# Designing a minibinder for a Saprospira CBS domain-containing protein

An exposed β-strand poses a mixed chemical problem. Its backbone offers hydrogen bonds that demand precise alignment, while the side chains around it may need either nonpolar cover or a charged partner. Here a 69-residue minibinder meets such a site on a CBS domain-containing protein from Saprospira. All structures and outcomes below are computed predictions, not experimental measurements.

Target sequence: MSNLSDFMNRPVSDIMTTKIKALIPTDSLEKVKELFENSNIHHIPVVRYKELVGIISHSDFEKAIHGARLHGEAQAEADNKALLAKYTVADLMTTKVVHIAPDAKIGVAAELLLINYFHALPIVSEEGDLVGIVSSHDVLKAVYKKAYPSEDI

Starting binder: SPPRELFRETIRGETTTIILHDGAKLTLRDSEGKYIFAIPFDINDPEDIKIAEELIKLHRRLAERYGVQ

This is the structural model for those sequences.
Amino acid sequence: MSNLSDFMNRPVSDIMTTKIKALIPTDSLEKVKELFENSNIHHIPVVRYKELVGIISHSDFEKAIHGARLHGEAQAEADNKALLAKYTVADLMTTKVVHIAPDAKIGVAAELLLINYFHALPIVSEEGDLVGIVSSHDVLKAVYKKAYPSEDI
Amino acid sequence: SPPRELFRETIRGETTTIILHDGAKLTLRDSEGKYIFAIPFDINDPEDIKIAEELIKLHRRLAERYGVQ
């Protein structure tokens, strides 16, 4: 337990993901679809230059295209193509995004993730720049590595 | 509008503040003024108030449990 407390006091930047797949507000929803299909991610941050301006969840994206399936697969596919071409990331993104500093503690990140329904937390510098993202999976993986430091995961 | 301090407390010798920025964002800051986390915030939105209250309770719990921010 004392070793876990020491871990929770380390900066969240120790465990964050820094190779971030991000969108810009003017990106089409076609690009959103591509990113979700080509990776096993659940949230994609939206940036303007380096500044965090929003986030898109996989579930919100799926809800946005859900209505197109009312008339069968062929009609749903045509409706989805039109929707994906017509709307942008700015039309779909959530702009109310809780975020934390890179030197904030892992314990802070963990408790925010327990409250935050998105299961991912952008890491943002004092200047507003997106520098990382941490998921509940990142925290779990880091705890597992702390318990089993010789394991490669 | 200028940043406005909304709340200040000291737990186990560490002071934290909550600052409202331009009516649209709250930050929690440590005793050195360094931000810990930020919440988008509209004071006229009851859901934002509820979220902020939950996050203040979280901060208090973390400060008591871990001793530093």

The binder's fourth strand pairs with the target backbone at H99 and A101, and binder Y35, in the preceding loop, lies against target residues 99–101, V124 and E126. The binder's helix meets target V108, E111, L112 and I115, while salt bridges reach target K96, D103, E111 and E126. Every mutation is in the binder, and each trial is compared with the current lead, the best design so far.

## Trial 1

I39->F/P40->S/I43->A is predicted to stabilize the complex and becomes the current lead. In the pairing strand, I39 only grazes target V98, whereas F39 packs against target V97, V98 and F118. S40 trades proline's packing for a backbone hydrogen bond with target V97, plausibly because serine has the amide hydrogen that proline lacks. Loop position 43 has no steady contact either way. Binder I51 also gains packing on target Y117 and F118, but no single mutation can be credited.

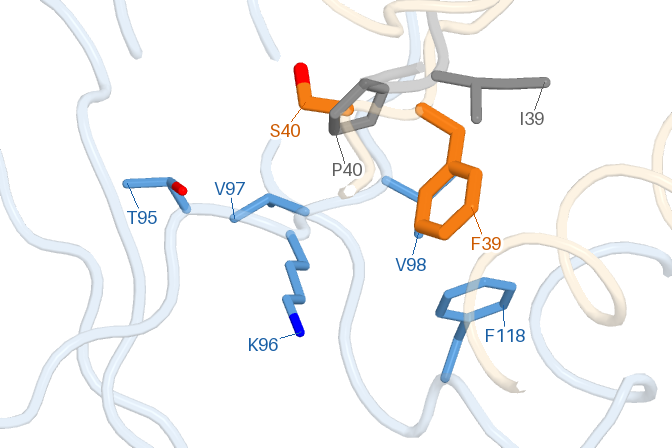
P40->S and I39->F near target V97, V98 and F118, with old side chains gray, new ones orange and target residues blue. In every panel, a dashed line is a polar contact in that particular model; the discussion ignores those that don't recur across predictions.

## Trial 2

I11->S is also predicted to stabilize the complex, and is carried forward. Neither residue in this first-strand position steadily touches the target. Binder L58 gains packing on target L112 and binder Y66 loses a hydrogen bond to target K105, so any benefit seems indirect.

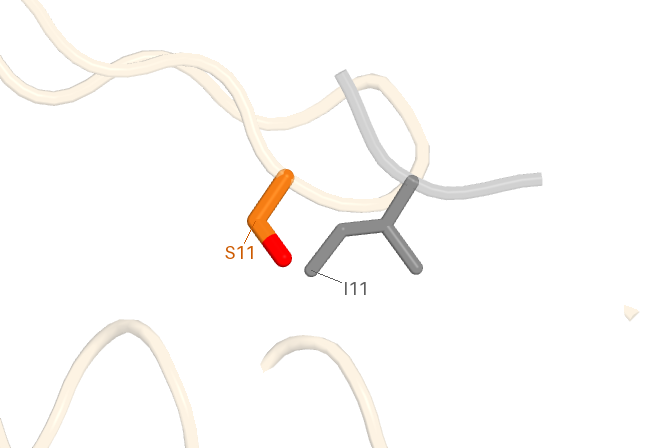
I11->S, with the old binder overlaid on the new pose and no target residue close enough to draw.

## Trial 3

With Y35->L/I36->L/R65->P, the complex is predicted to be strongly destabilized. L35 has neither tyrosine's broad ring nor its hydroxyl, and loses its packing and hydrogen bonds. Position 36 loses its backbone bond to target A101, and P65, a poor helix residue, gives up the salt bridge to target E111. Any of these losses could outweigh the new contacts that binder Y66 makes around target N9.

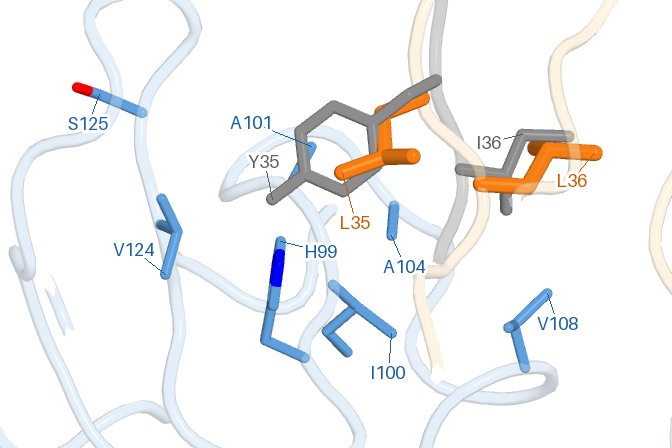
Y35->L and I36->L near target H99, I100, A101 and V124.

## Trial 4

L20->Q is predicted to destabilize the complex. This second-strand position makes no steady target contact, although binder L58 loses its packing on target L112. A polar glutamine may support the binder's own fold less well, but the contacts do not settle the cause.

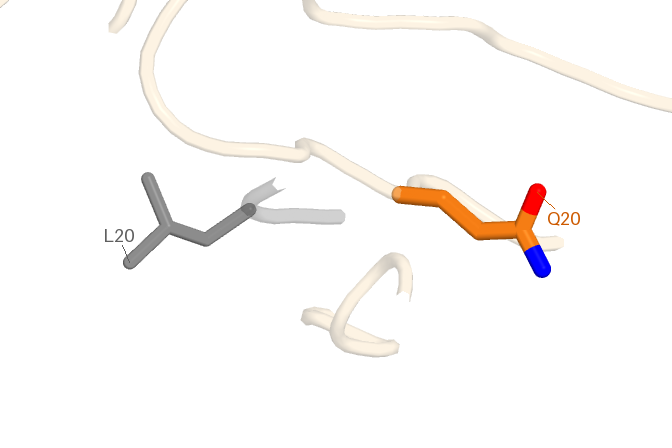
L20->Q, with the old binder overlaid on the new pose and no target residue within drawing range.

## Trial 5

E64->K leaves predicted stability essentially unchanged and is not kept. Neither side chain at this helix position engages the target, which may be why reversing the charge is tolerated.

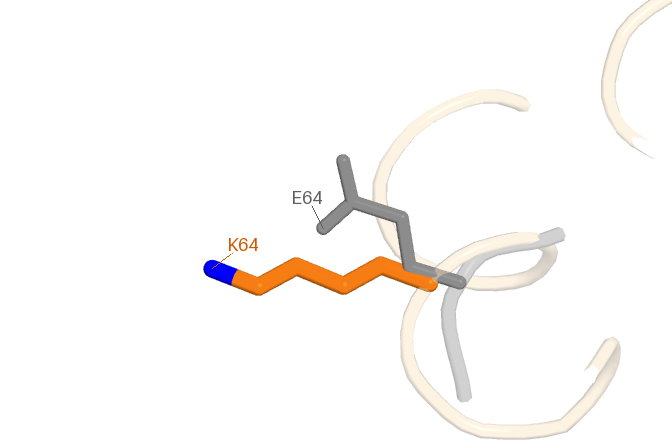
E64->K, with no target residue near enough to show.

## Trial 6

The combination F37->W/A38->V/Y66->L is predicted to destabilize the complex. In the pairing strand, the bulkier W37 keeps target I100 and L112 but exchanges V108 for V98. V38 retains the backbone bond to target H99 and adds packing there. In the helix, L66 loses tyrosine's contacts with target N9, K105 and G107. The salt bridge from binder R29 to target E126 also disappears, so the cost has several possible sources.

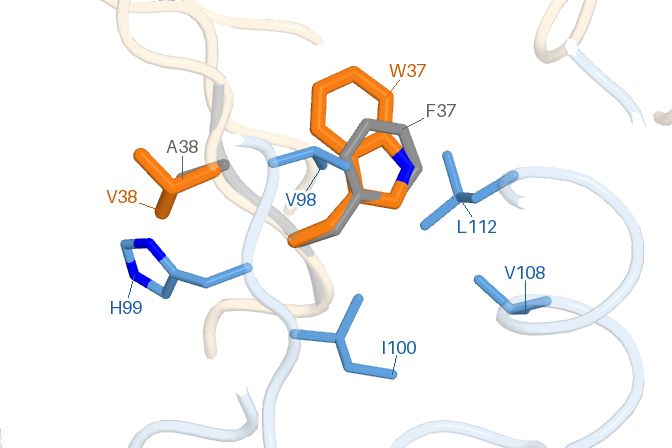
F37->W and A38->V beside target V98, H99, I100, V108 and L112.

## Trial 7

Predicted stability falls with L62->E. The helix leucine packs against target V108 and E111. Glutamate still reaches V108 but brings a negative charge close to E111, so repulsion probably compounds a poorer nonpolar fit.

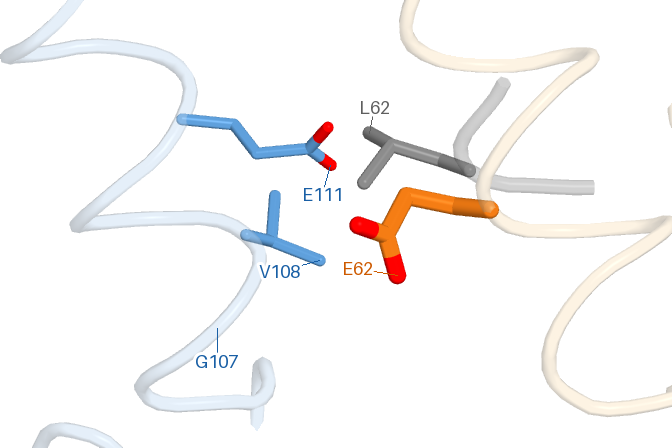
L62->E near target G107, V108 and E111.

## Trial 8

P3->A/T16->A/F39->I has little net effect on predicted stability, and the current lead stays. Positions 3 and 16 make no steady target contact. I39 packs against target K96, V97 and V98 but misses F118, and binder S40 loses its backbone bond to target V97. A neutral total does not show that each mutation is neutral.

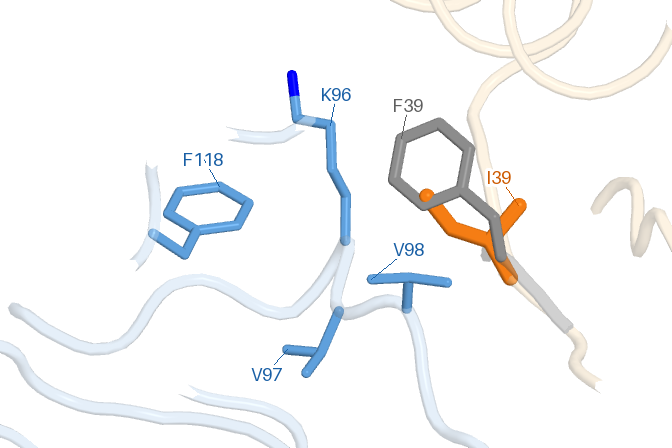
F39->I beside target K96, V97, V98 and F118.

## Trial 9

K34->F alone is predicted to destabilize the complex severely. The loop lysine both packs against target D103 and forms a salt bridge with it. Phenylalanine does neither and only brushes target E126, suggesting that this acidic patch needs a positive partner.

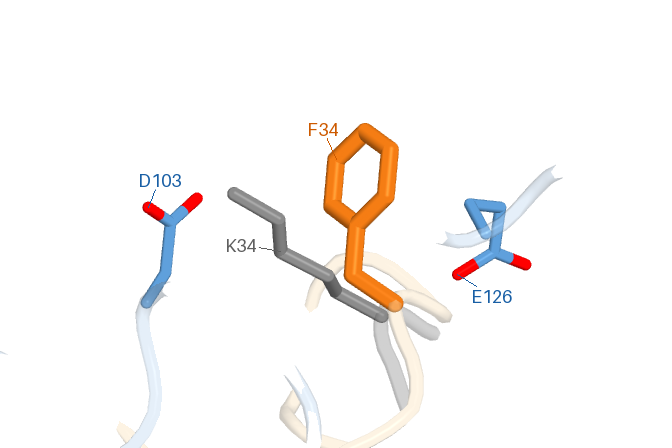
K34->F near target D103 and E126.

## Trial 10

F39->L/F41->Y/D45->E brings a large predicted destabilization. L39 keeps only target V98 of phenylalanine's three partners, and position 41 has no steady contact before or after. In the following loop, E45 preserves the charge of D45 yet loses the salt bridge to target K96. Side-chain length may matter as well as charge, although its effect is not isolated here.

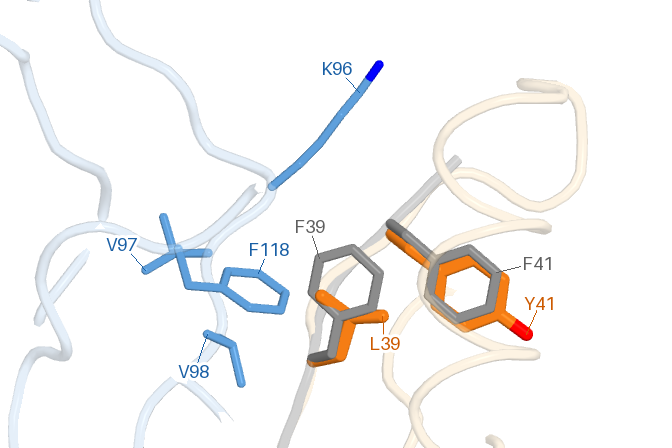
F39->L and F41->Y near target K96, V97, V98 and F118.

## Trial 11

L62->M is predicted to destabilize the complex. Methionine packs against target V108 but no longer against E111. Since this uncharged replacement also fares worse, repulsion cannot be the whole story at position 62, and leucine's branched shape probably fits better.

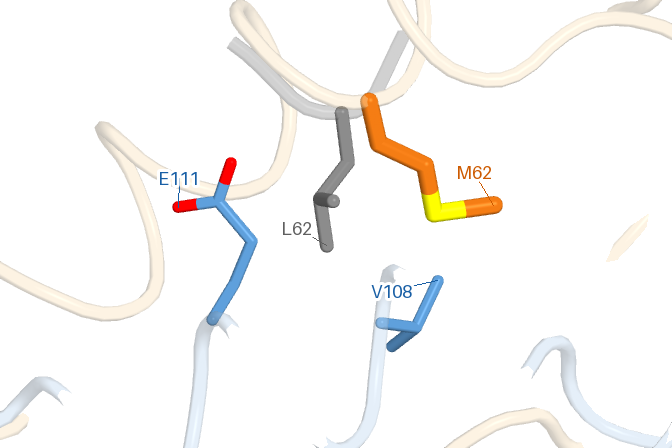
L62->M beside target V108 and E111.

## Trial 12

The complex is predicted to be greatly destabilized by A38->V/D42->E/I51->P. V38 again keeps its backbone bond and packs against target H99, while E42 loses a marginal contact with target K96. P51 retains target Y117 but loses F118, and the bridge from binder R29 to target E126 breaks. Proline may distort the helix, though V38, now present in two weaker designs, could also contribute.

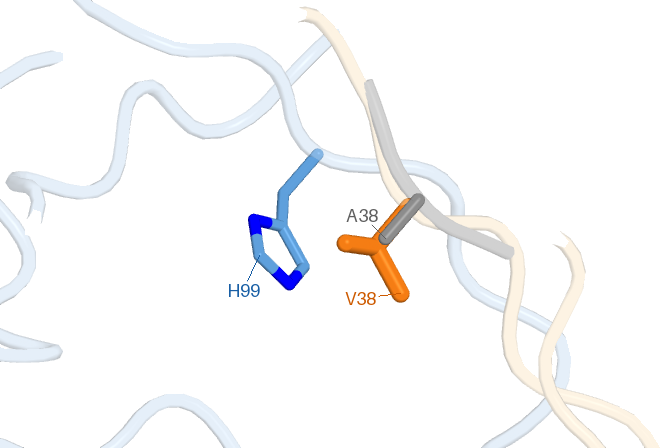
A38->V beside target H99.

## Trial 13

K34->R/S40->Y/R61->L is predicted to destabilize the complex sharply. No reliable binding pose emerges, so the new contacts are unknown. R34 keeps the charge that paired with target D103, Y40 adds bulk where serine bonded to target V97, and L61 cannot replace arginine's salt bridge to target E111. Their separate effects are unresolved.

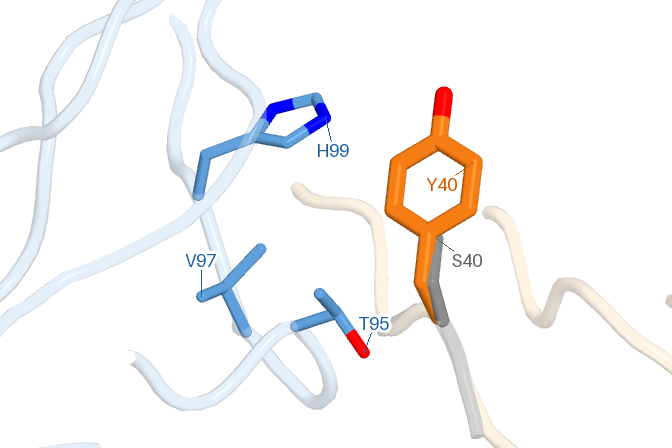
S40->Y near target T95, V97 and H99.

## Trial 14

I36->L produces a large predicted destabilization by itself. The backbone bond to target A101 survives, and only the packing of binder L62 on target E111 is lost, which hardly explains the size of the effect. β-branched isoleucine favors strand geometry and may hold this segment in shape. This mutation could account for much of the loss in trial 3.

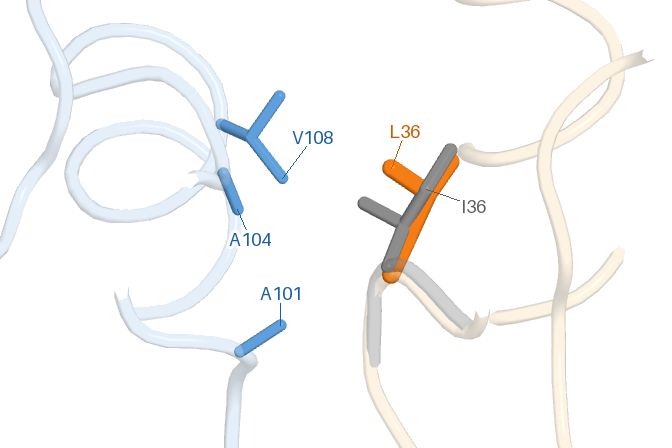
I36->L near target A101, A104 and V108.

## Trial 15

For Y35->A/S40->I/R61->M, the prediction is a strongly destabilized complex, and the binder cannot be placed with confidence. Alanine removes the ring that spanned target H99 to E126, isoleucine enlarges position 40, and methionine removes a charge facing target E111. Trial 13 also altered positions 40 and 61, which casts suspicion on both without separating them.

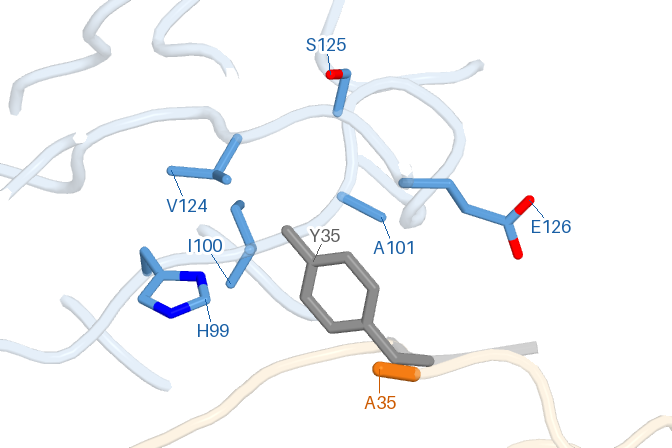
Y35->A near target H99, I100, A101, V124 and E126.

## Trial 16

K25->E/F37->Y/L55->S is predicted to destabilize the complex greatly, leaving no dependable pose. In the current lead, third-strand K25 only skims target H99, F37 packs against target I100, V108 and L112, and helix residue L55 covers target I115 and F118. Placing hydroxyl groups against these two nonpolar patches is a plausible cause, but an untested one.

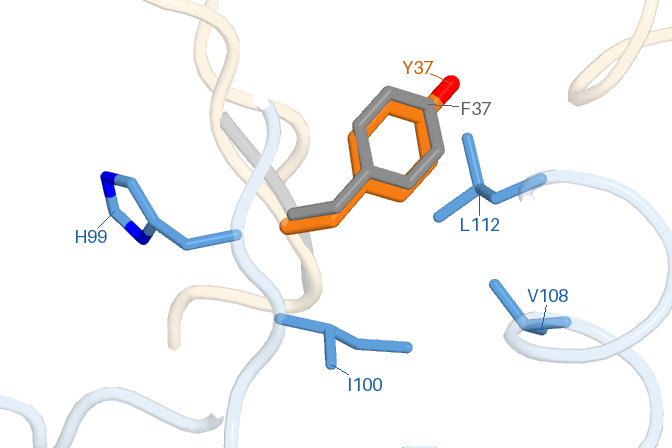
F37->Y near target H99, I100, V108 and L112.

## Trial 17

F39->I on its own is predicted to destabilize the complex severely. Isoleucine touches target V98 and F118 but loses V97. Binder S40 loses its backbone bond to V97, and binder Y35 loses a bond to target A101. The ring may help keep the strands aligned, yet the same mutation was tolerated alongside P3->A/T16->A in trial 8. Its cost therefore appears to depend on context, in a way the contacts do not explain.

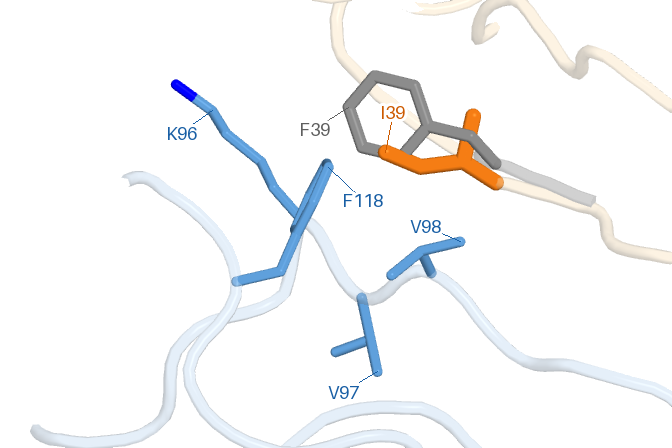
F39->I beside target K96, V97, V98 and F118.

## Trial 18

E14->M/K57->E/E64->K is predicted to stabilize the complex and becomes the current lead. Neither second-strand position 14 nor helix positions 57 and 64 steadily contact the target. Binder Y66 gains a hydrogen bond to target N9, while binder L62 loses its packing on target E111. E64->K was neutral alone, so the other mutations or the combination presumably act indirectly.

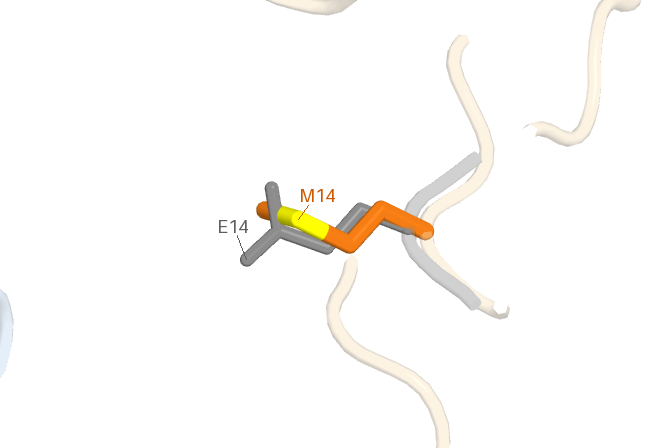
E14->M, with no target residue close enough to draw.

## Trial 19

Y35->I/D45->S/A52->L is predicted to destabilize the complex. I35 reduces tyrosine's network to a glancing contact with target A101, and S45 loses the salt bridge to target K96. Helix position 52 stays clear of the target. The bridge from binder R29 to target E126 also goes, and new packing by binder K34 and L55 apparently fails to compensate.

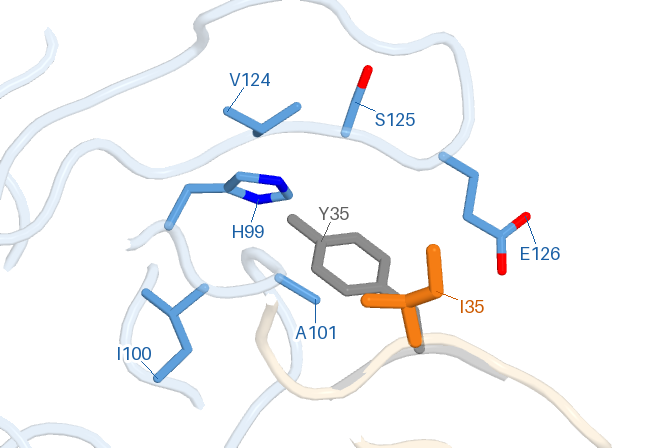
Y35->I near target H99, I100, A101, V124 and E126.

## The resulting design

The best design comes from trial 18 and carries I11->S/E14->M/I39->F/P40->S/I43->A/K57->E/E64->K. It is predicted to form a far more stable complex than the starting binder, with a confidently modelled interface.

Final binder: SPPRELFRETSRGMTTTIILHDGAKLTLRDSEGKYIFAFSFDANDPEDIKIAEELIELHRRLAKRYGVQ

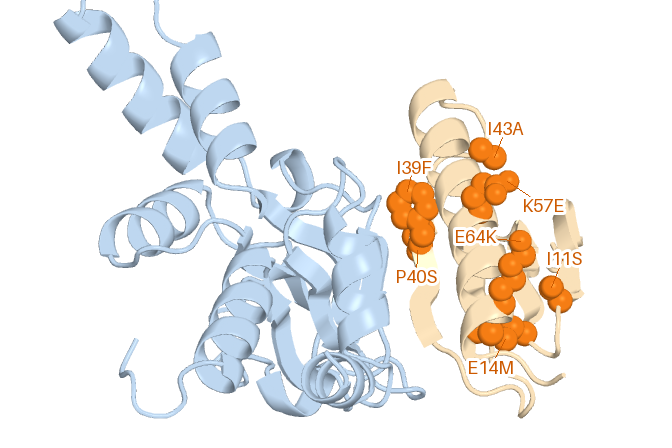
The final complex, with the target pale blue, the binder pale orange and side chains that differ from the start shown as orange spheres.

## What this target wants from a binder

The predictions favor a strand whose positions 36, 38 and 40 pair with the backbone of target A101, H99 and V97. Isoleucine is preferred to leucine at 36, and the best design keeps small residues at 38 and 40. Binder F37 and F39 cover the nonpolar surface of target V97, V98, I100, V108, L112 and F118, assisted by helix residues I51, L58 and L62. Binder Y35 supplies both a broad ring and hydrogen bonds. Every design replacing it fares worse, although always with other mutations present.

Around this core, the predictions favor complementary charges: binder K34 for target D103, R29 for E126, R61 and R65 for E111, and D45 and D48 for K96. They argue against removing the charge at 34, placing an acid beside target E111 and, less directly, putting proline in the helix. Even conservative swaps can be costly, and positions away from the interface can shift predicted stability in either direction.